A phenylalanine in a loop, with hydrophobic helix and strand residues nearby, is the landmark of this site on a bacterial putative Se/S carrier protein-like domain-containing protein. The binder is a nanobody, numbered sequentially along its chain rather than by an antibody scheme. All structures and binding changes described here are computational predictions, not observations.

Target sequence: MTTEAYEVVLFHSVSYALKAEKILKAKNISYKLIPVPRHISSDCGFCVRFPSRLHRQVVDALRDSVEFVAIRPL

Starting nanobody: EVQLVESGGGLVKPGGSLRLSCAASGRTSGIFMMAWFRQAPGKEREFVSAIFANGYTEYADSVKGRFTISRDNAKNSLYLQMNSLRAEDTAVYYCAAVATDEDSDDGELSFYWGQGTLVTVSS

That landmark is target Phe46, initially touched by binder Phe32, Met33, Val98, Leu109 and Phe111. Each trial is compared with the reference, the best design so far, beginning with the starting nanobody.

Problem: What does Y56D, in CDR2, do?

Solution: The calculation is indifferent, and the reference stays. Binder Tyr56 rests against target Cys44, which the shorter aspartate hardly reaches. Binder Asn54 picks up a contact with that cysteine, perhaps offsetting the loss.

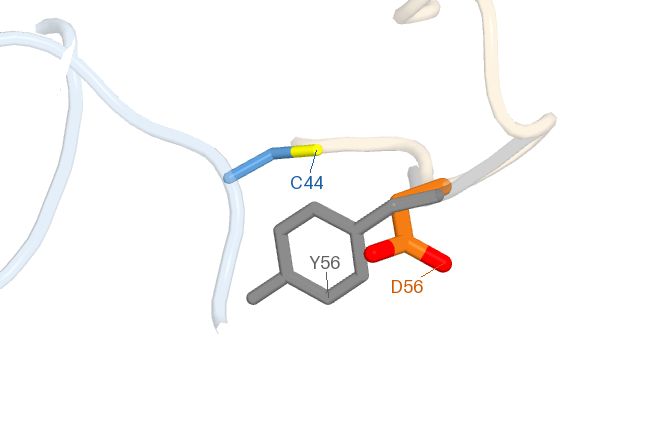
Y56D beside target Cys44, with the old side chain gray, the new one orange and the target's residues blue. Each close-up shows one of several predicted models, with close polar atoms joined by dashes; the text follows the consensus of the predictions, so the two can differ.

Problem: How does E58G, also in CDR2, fare?

Solution: It is disfavored by the calculation. Binder Glu58 lies against target Ser13 and hydrogen-bonds to the backbone of target Val14. Glycine has no side chain to do either, and the variant cannot be placed confidently, which suggests that the glutamate is an anchor.

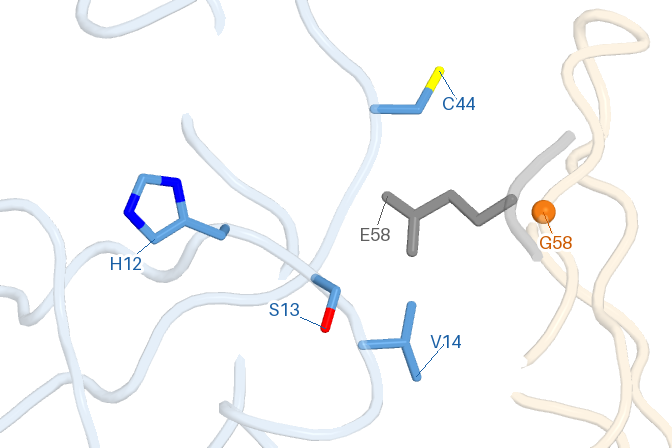
E58G with target His12, Ser13, Val14 and Cys44.

Problem: What comes of Y56K+G107D, spanning CDR2 and CDR3?

Solution: The calculation favors the pair, which becomes the reference. Binder Lys56 replaces the tyrosine's packing on target Cys44 with a hydrogen bond to its backbone, and binder Asn54 also meets that cysteine. Binder residue 107 only grazes target Leu33, Ile34 and Pro35, before and after. The lysine offers the more visible explanation, but neither mutation is tested alone.

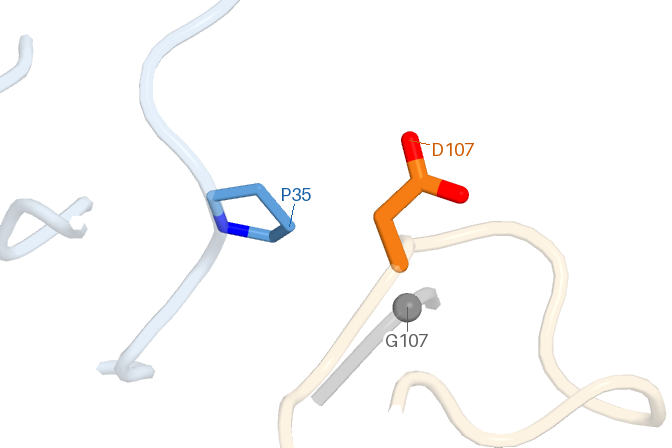
G107D near target Pro35.

Problem: What happens with M33F+D107V, in CDR1 and CDR3?

Solution: This pair is disfavored. Binder Phe33 touches target Val14 and Phe46 as the methionine does, and binder Val107 settles against target Pro35. However, the backbone hydrogen bond between binder Leu109 and target Leu33 disappears. Either mutation might shift CDR3 away from the target strand.

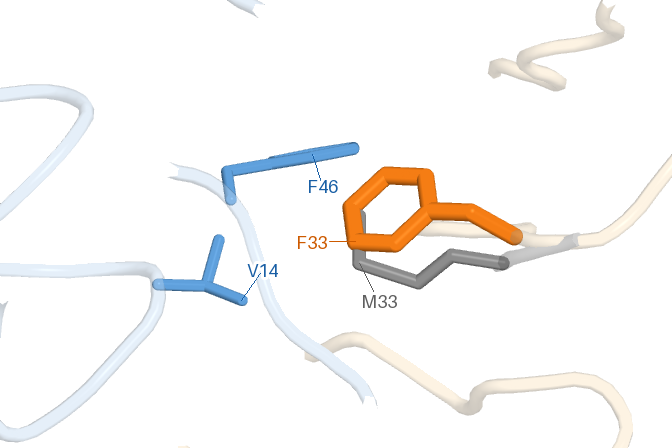
M33F with target Val14 and Phe46.

Problem: What is the effect of adding a hydroxyl in CDR2 through F52Y?

Solution: The calculation disfavors it. In the reference, binder Phe52 contacts target Val14, Cys44 and Gly45, whereas tyrosine keeps only the glycine. Binder Glu58 also loses its packing against target Val14. The polar hydroxyl may be hard to accommodate here without displacing the ring.

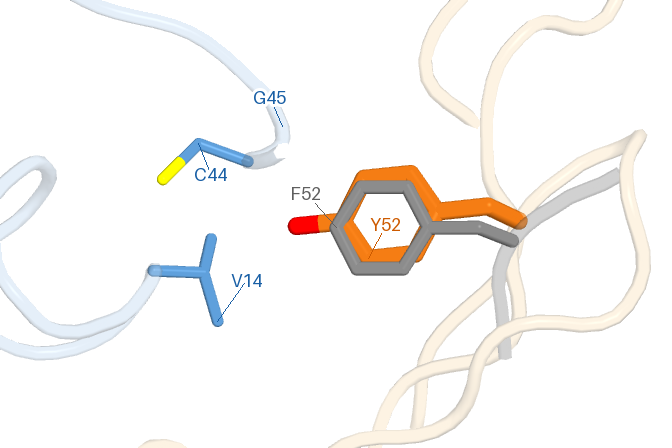
F52Y with target Val14, Cys44 and Gly45.

Problem: How does N54D+D106G, which adds an acid to CDR2 and removes one from CDR3, compare?

Solution: It comes out disfavored. Binder residue 54 still touches target Cys44, but Gly106 gives up the aspartate's salt bridges to target Lys32 and Arg49. Binder Leu109 also loses its backbone bond to target Leu33. Lost charge pairing is a plausible cause, although the mutations are not separated.

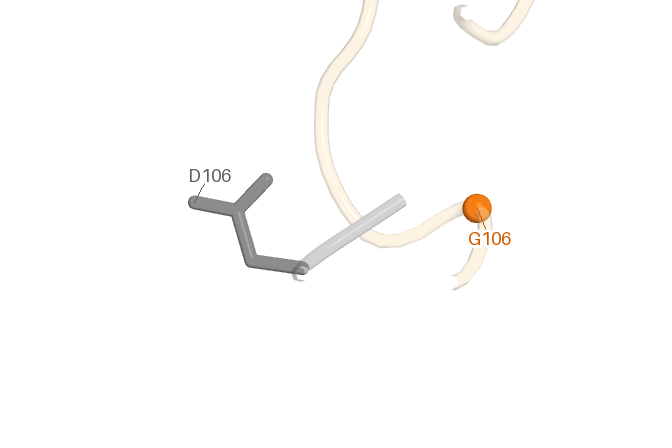
D106G, with the old binder laid onto the new pose and no target residue close enough to draw.

Problem: What follows from F32D+F111T, replacing rings in CDR1 and CDR3?

Solution: The variant is disfavored by the calculation. Binder Asp32 still meets target Phe46, but Thr111 gives up the ring's packing against target Leu18, Leu33 and Phe46, merely brushing Glu21 and Leu33. Binder Phe47, Phe52 and Asn54 lose contacts too. Small polar side chains probably cover this hydrophobic surface poorly.

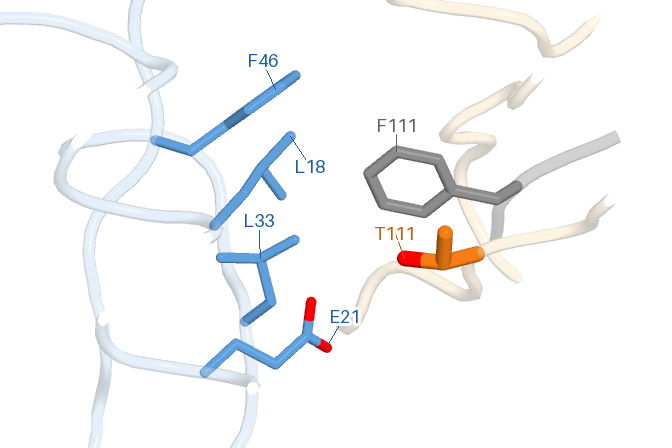
F111T with target Leu18, Glu21, Leu33 and Phe46.

Problem: What does reversing a CDR3 charge with E108R do?

Solution: The reversal is disfavored. Binder Glu108 forms a salt bridge with target Lys32, whereas arginine puts a positive charge beside that lysine. Repulsion may unsettle the loop, since the links from binder Asp106 to target Arg49 and from binder Phe111 to target Leu18 vanish, along with binder Leu109's backbone bond.

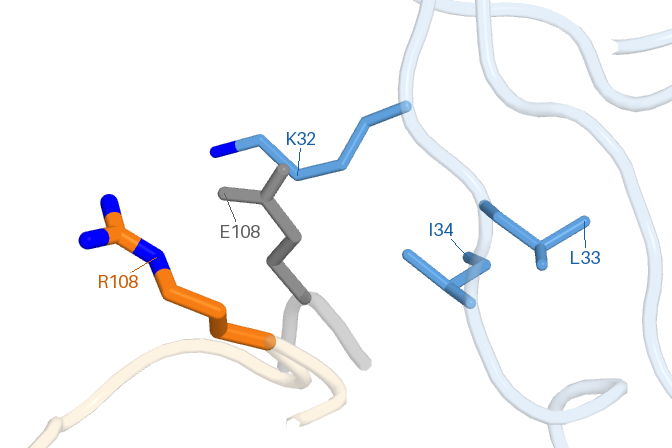
E108R with target Lys32, Leu33 and Ile34.

Problem: How does V98L, at the base of CDR3, fare?

Solution: It is favored by the calculation and joins Y56K+G107D in the reference. Binder Val98 has by now no stable target contact, while the longer leucine reaches target Phe46. Binder Phe32 gains target Cys44, and binder Phe47 gains target Leu18. Better hydrophobic filling seems to outweigh the losses: binder Met33 leaves target Val14, binder Leu109 leaves target Phe46, and binder Asp106 drops its bridge to target Lys32.

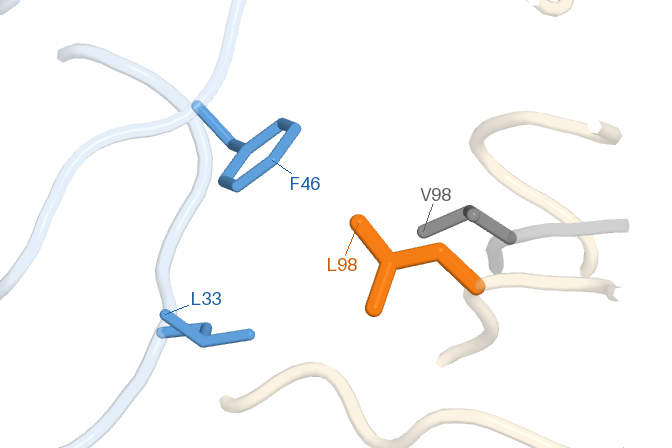
V98L with target Leu33 and Phe46.

Problem: What results from E108L+F111V, both in CDR3?

Solution: The calculation disfavors the combination. Binder Leu108 still lies against target Lys32 but cannot pair with its charge. Binder Val111 loses target Leu18 and scarcely reaches Leu33, while framework Phe47 shifts from target Leu18 to Ser15. Both the missing charge and the missing ring could contribute.

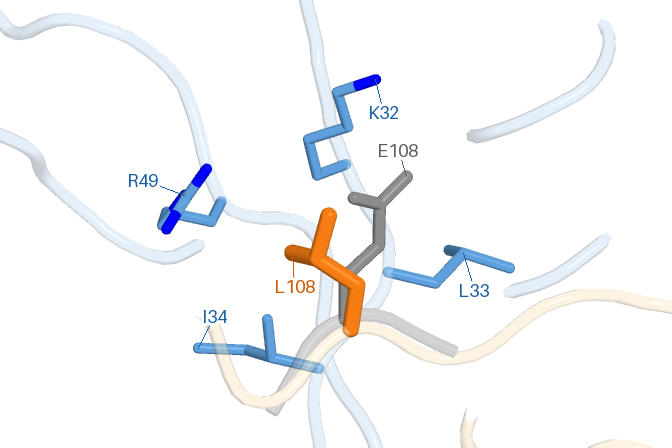
E108L with target Lys32, Leu33, Ile34 and Arg49.

Problem: What does T57I do in CDR2?

Solution: It is about neutral and is not kept. Neither threonine nor isoleucine makes a lasting target contact here, even though both neighbors in the binder chain do.

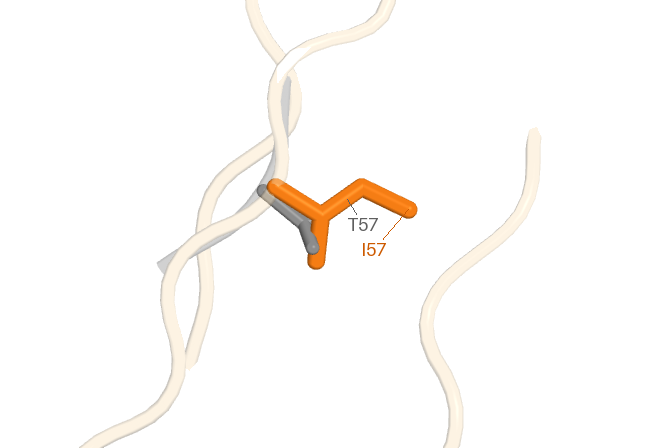
T57I, with no target residue close enough to draw.

Problem: What happens with E102P+D107G in CDR3?

Solution: The calculation has no clear preference, so the reference stands. Binder residue 102 stays off the target, and Gly107 loosens the aspartate's contact with target Pro35. Binder Phe32, Phe52 and Asn54 leave target Cys44, while binder Lys56 gains a bond to the backbone of target Asp43. The result hints that binder Asp107 is dispensable.

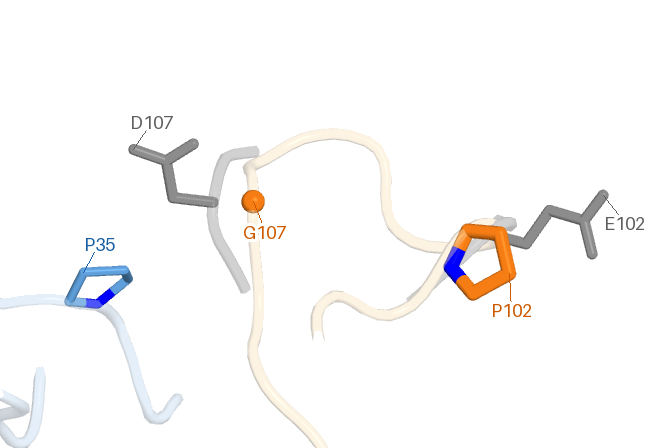
E102P+D107G with target Pro35.

Problem: How does F32D+L98Y, in CDR1 and CDR3, compare?

Solution: It is strongly disfavored. In the reference, binder Phe32 covers target Pro35, Cys44, Gly45 and Phe46, and binder Leu98 also meets Phe46. The variant has no reliable pose, so its contacts cannot be read. A charge on the hydrophobic patch and an oversized ring at binder position 98 are both possible causes.

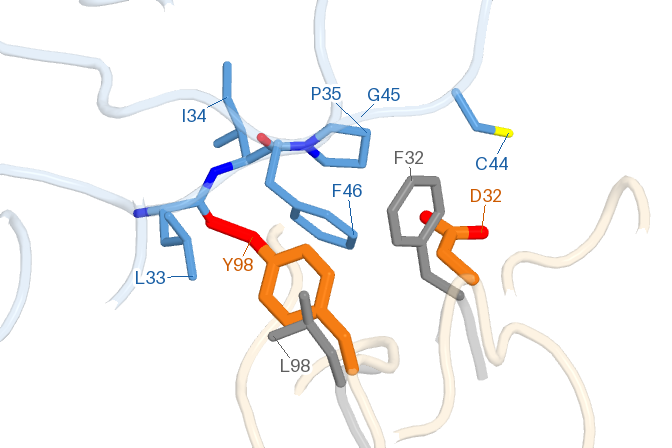
F32D+L98Y with target Leu33, Ile34, Pro35, Cys44, Gly45 and Phe46.

Problem: What does the single CDR3 mutation L98F do?

Solution: The calculation disfavors it by a wide margin. Binder Phe98 still touches target Phe46, and the contacts lost with V98L return, although binder Phe47 leaves target Leu18. These contacts do not explain so large a drop. One inference is that a rigid ring fits badly in a space that suits leucine.

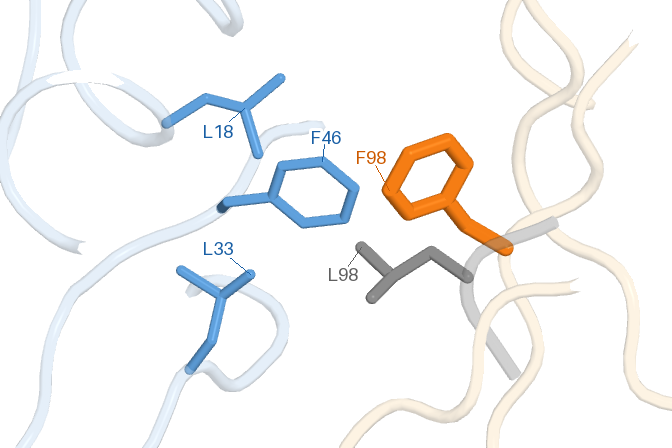
L98F with target Leu18, Leu33 and Phe46.

Problem: What comes of F32H+D106E, in CDR1 and CDR3?

Solution: The pair is roughly level with the reference and is set aside. Binder His32 keeps target Pro35 but loses Cys44, Gly45 and Phe46. Binder Glu106 preserves the salt bridge to target Arg49, while binder Glu108 loses its bridge to target Lys32. Either acid apparently serves at 106, and the contacts leave unexplained why the losses cost so little.

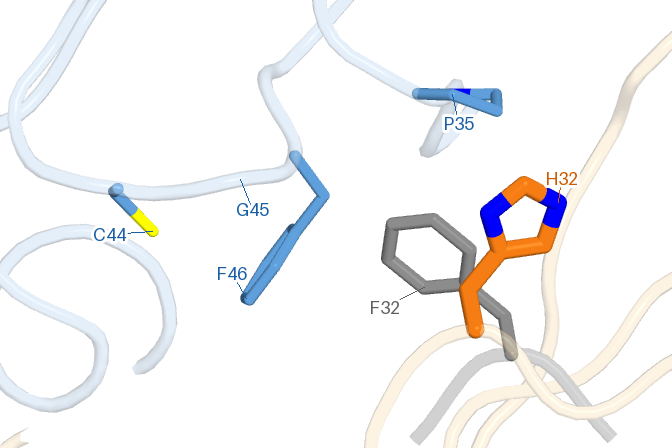
F32H with target Pro35, Cys44, Gly45 and Phe46.

Problem: How does L109M, in CDR3, fare?

Solution: It is neither favored nor disfavored, and leucine stays. Methionine loses the packing against target Leu33 but keeps the backbone hydrogen bond to it, along with contacts to target Ile34 and Pro35. A main-chain bond needs no particular side chain, which may explain the tolerance.

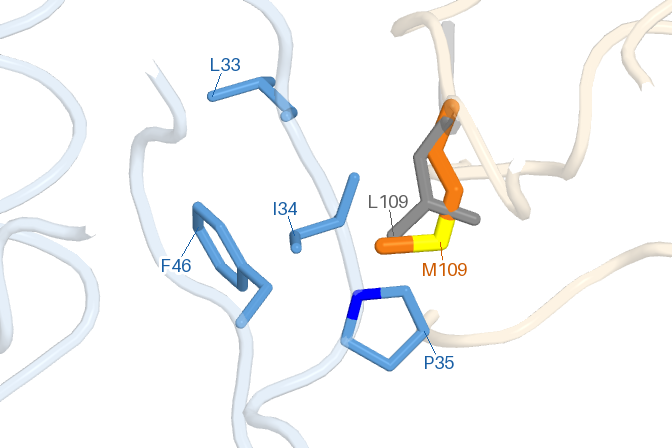
L109M with target Leu33, Ile34, Pro35 and Phe46.

Problem: What is the effect of F52R+L98S, in CDR2 and CDR3?

Solution: This variant is heavily disfavored by the calculation. It removes the binder ring that meets target Val14, Cys44 and Gly45 and the leucine that meets target Phe46, and its placement becomes uncertain. Charged and polar replacements probably suit these surfaces poorly, though the blame cannot be divided.

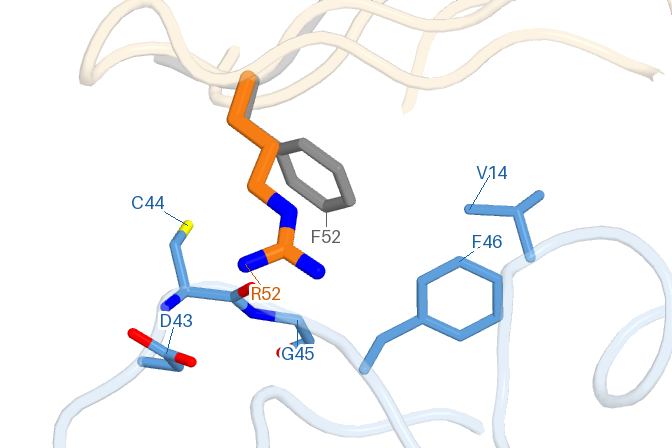
F52R, with the variant laid onto the earlier design's pose, beside target Val14, Asp43, Cys44, Gly45 and Phe46.

Problem: What happens with D101N+S110I in CDR3?

Solution: The calculation favors the pair, making it the reference. Neither position has a steady target contact before or after, so direct contacts do not explain the gain. Elsewhere, binder Met33 regains target Val14, binder Asp106 regains its bridge to target Lys32, and binder Lys56 bonds to the backbone of target Asp43. Binder Phe32, Phe52 and Asn54 leave target Cys44. An indirect effect on loop shape is possible.

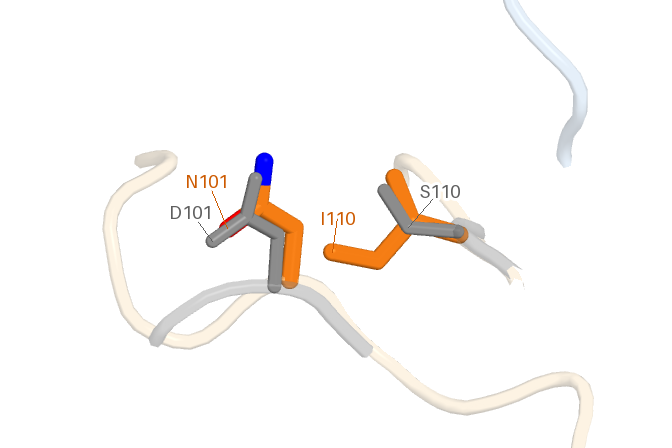
D101N+S110I, with no target residue close enough to draw.

The best design overall carries Y56K+V98L+D101N+G107D+S110I. It is strongly favored over the start, and its interface is predicted with confidence.

Final nanobody: EVQLVESGGGLVKPGGSLRLSCAASGRTSGIFMMAWFRQAPGKEREFVSAIFANGKTEYADSVKGRFTISRDNAKNSLYLQMNSLRAEDTAVYYCAALATNEDSDDDELIFYWGQGTLVTVSS

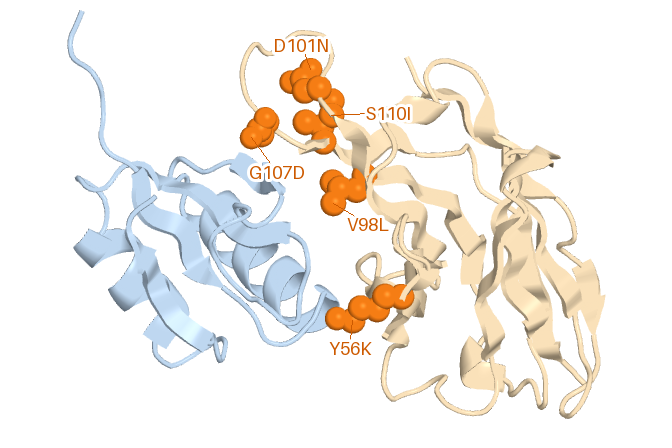
The final complex, with the target pale blue, the binder pale orange and the side chains that differ from the start as orange spheres.

The predictions favor a binder that covers target Phe46, Val14, Leu18 and Leu33 with well-fitted hydrophobic side chains. On the binder, that means leucine at 98 in preference to valine or a ring, and phenylalanine at 52. Phenylalanine also appears preferred at 111, though it is replaced only in paired mutations. Binder Phe32, Met33, Phe37 and Phe47 complete the cover.

Around this core, the predictions favor binder Glu58 bonding to target Ser13 and Val14, and acids at binder positions 106 and 108 facing target Lys32, with 106 also reaching Arg49. Leucine or methionine at binder position 109 keeps the backbone bond to target Leu33. Binder Lys56, which reaches the target loop's backbone, is supported only as part of a pair, as are Asn101 and Ile110.

In the binder, the predictions argue against aromatic residues at 98, tyrosine at 52, glycine at 58 and arginine at 108, and more tentatively against small or charged replacements in the hydrophobic core.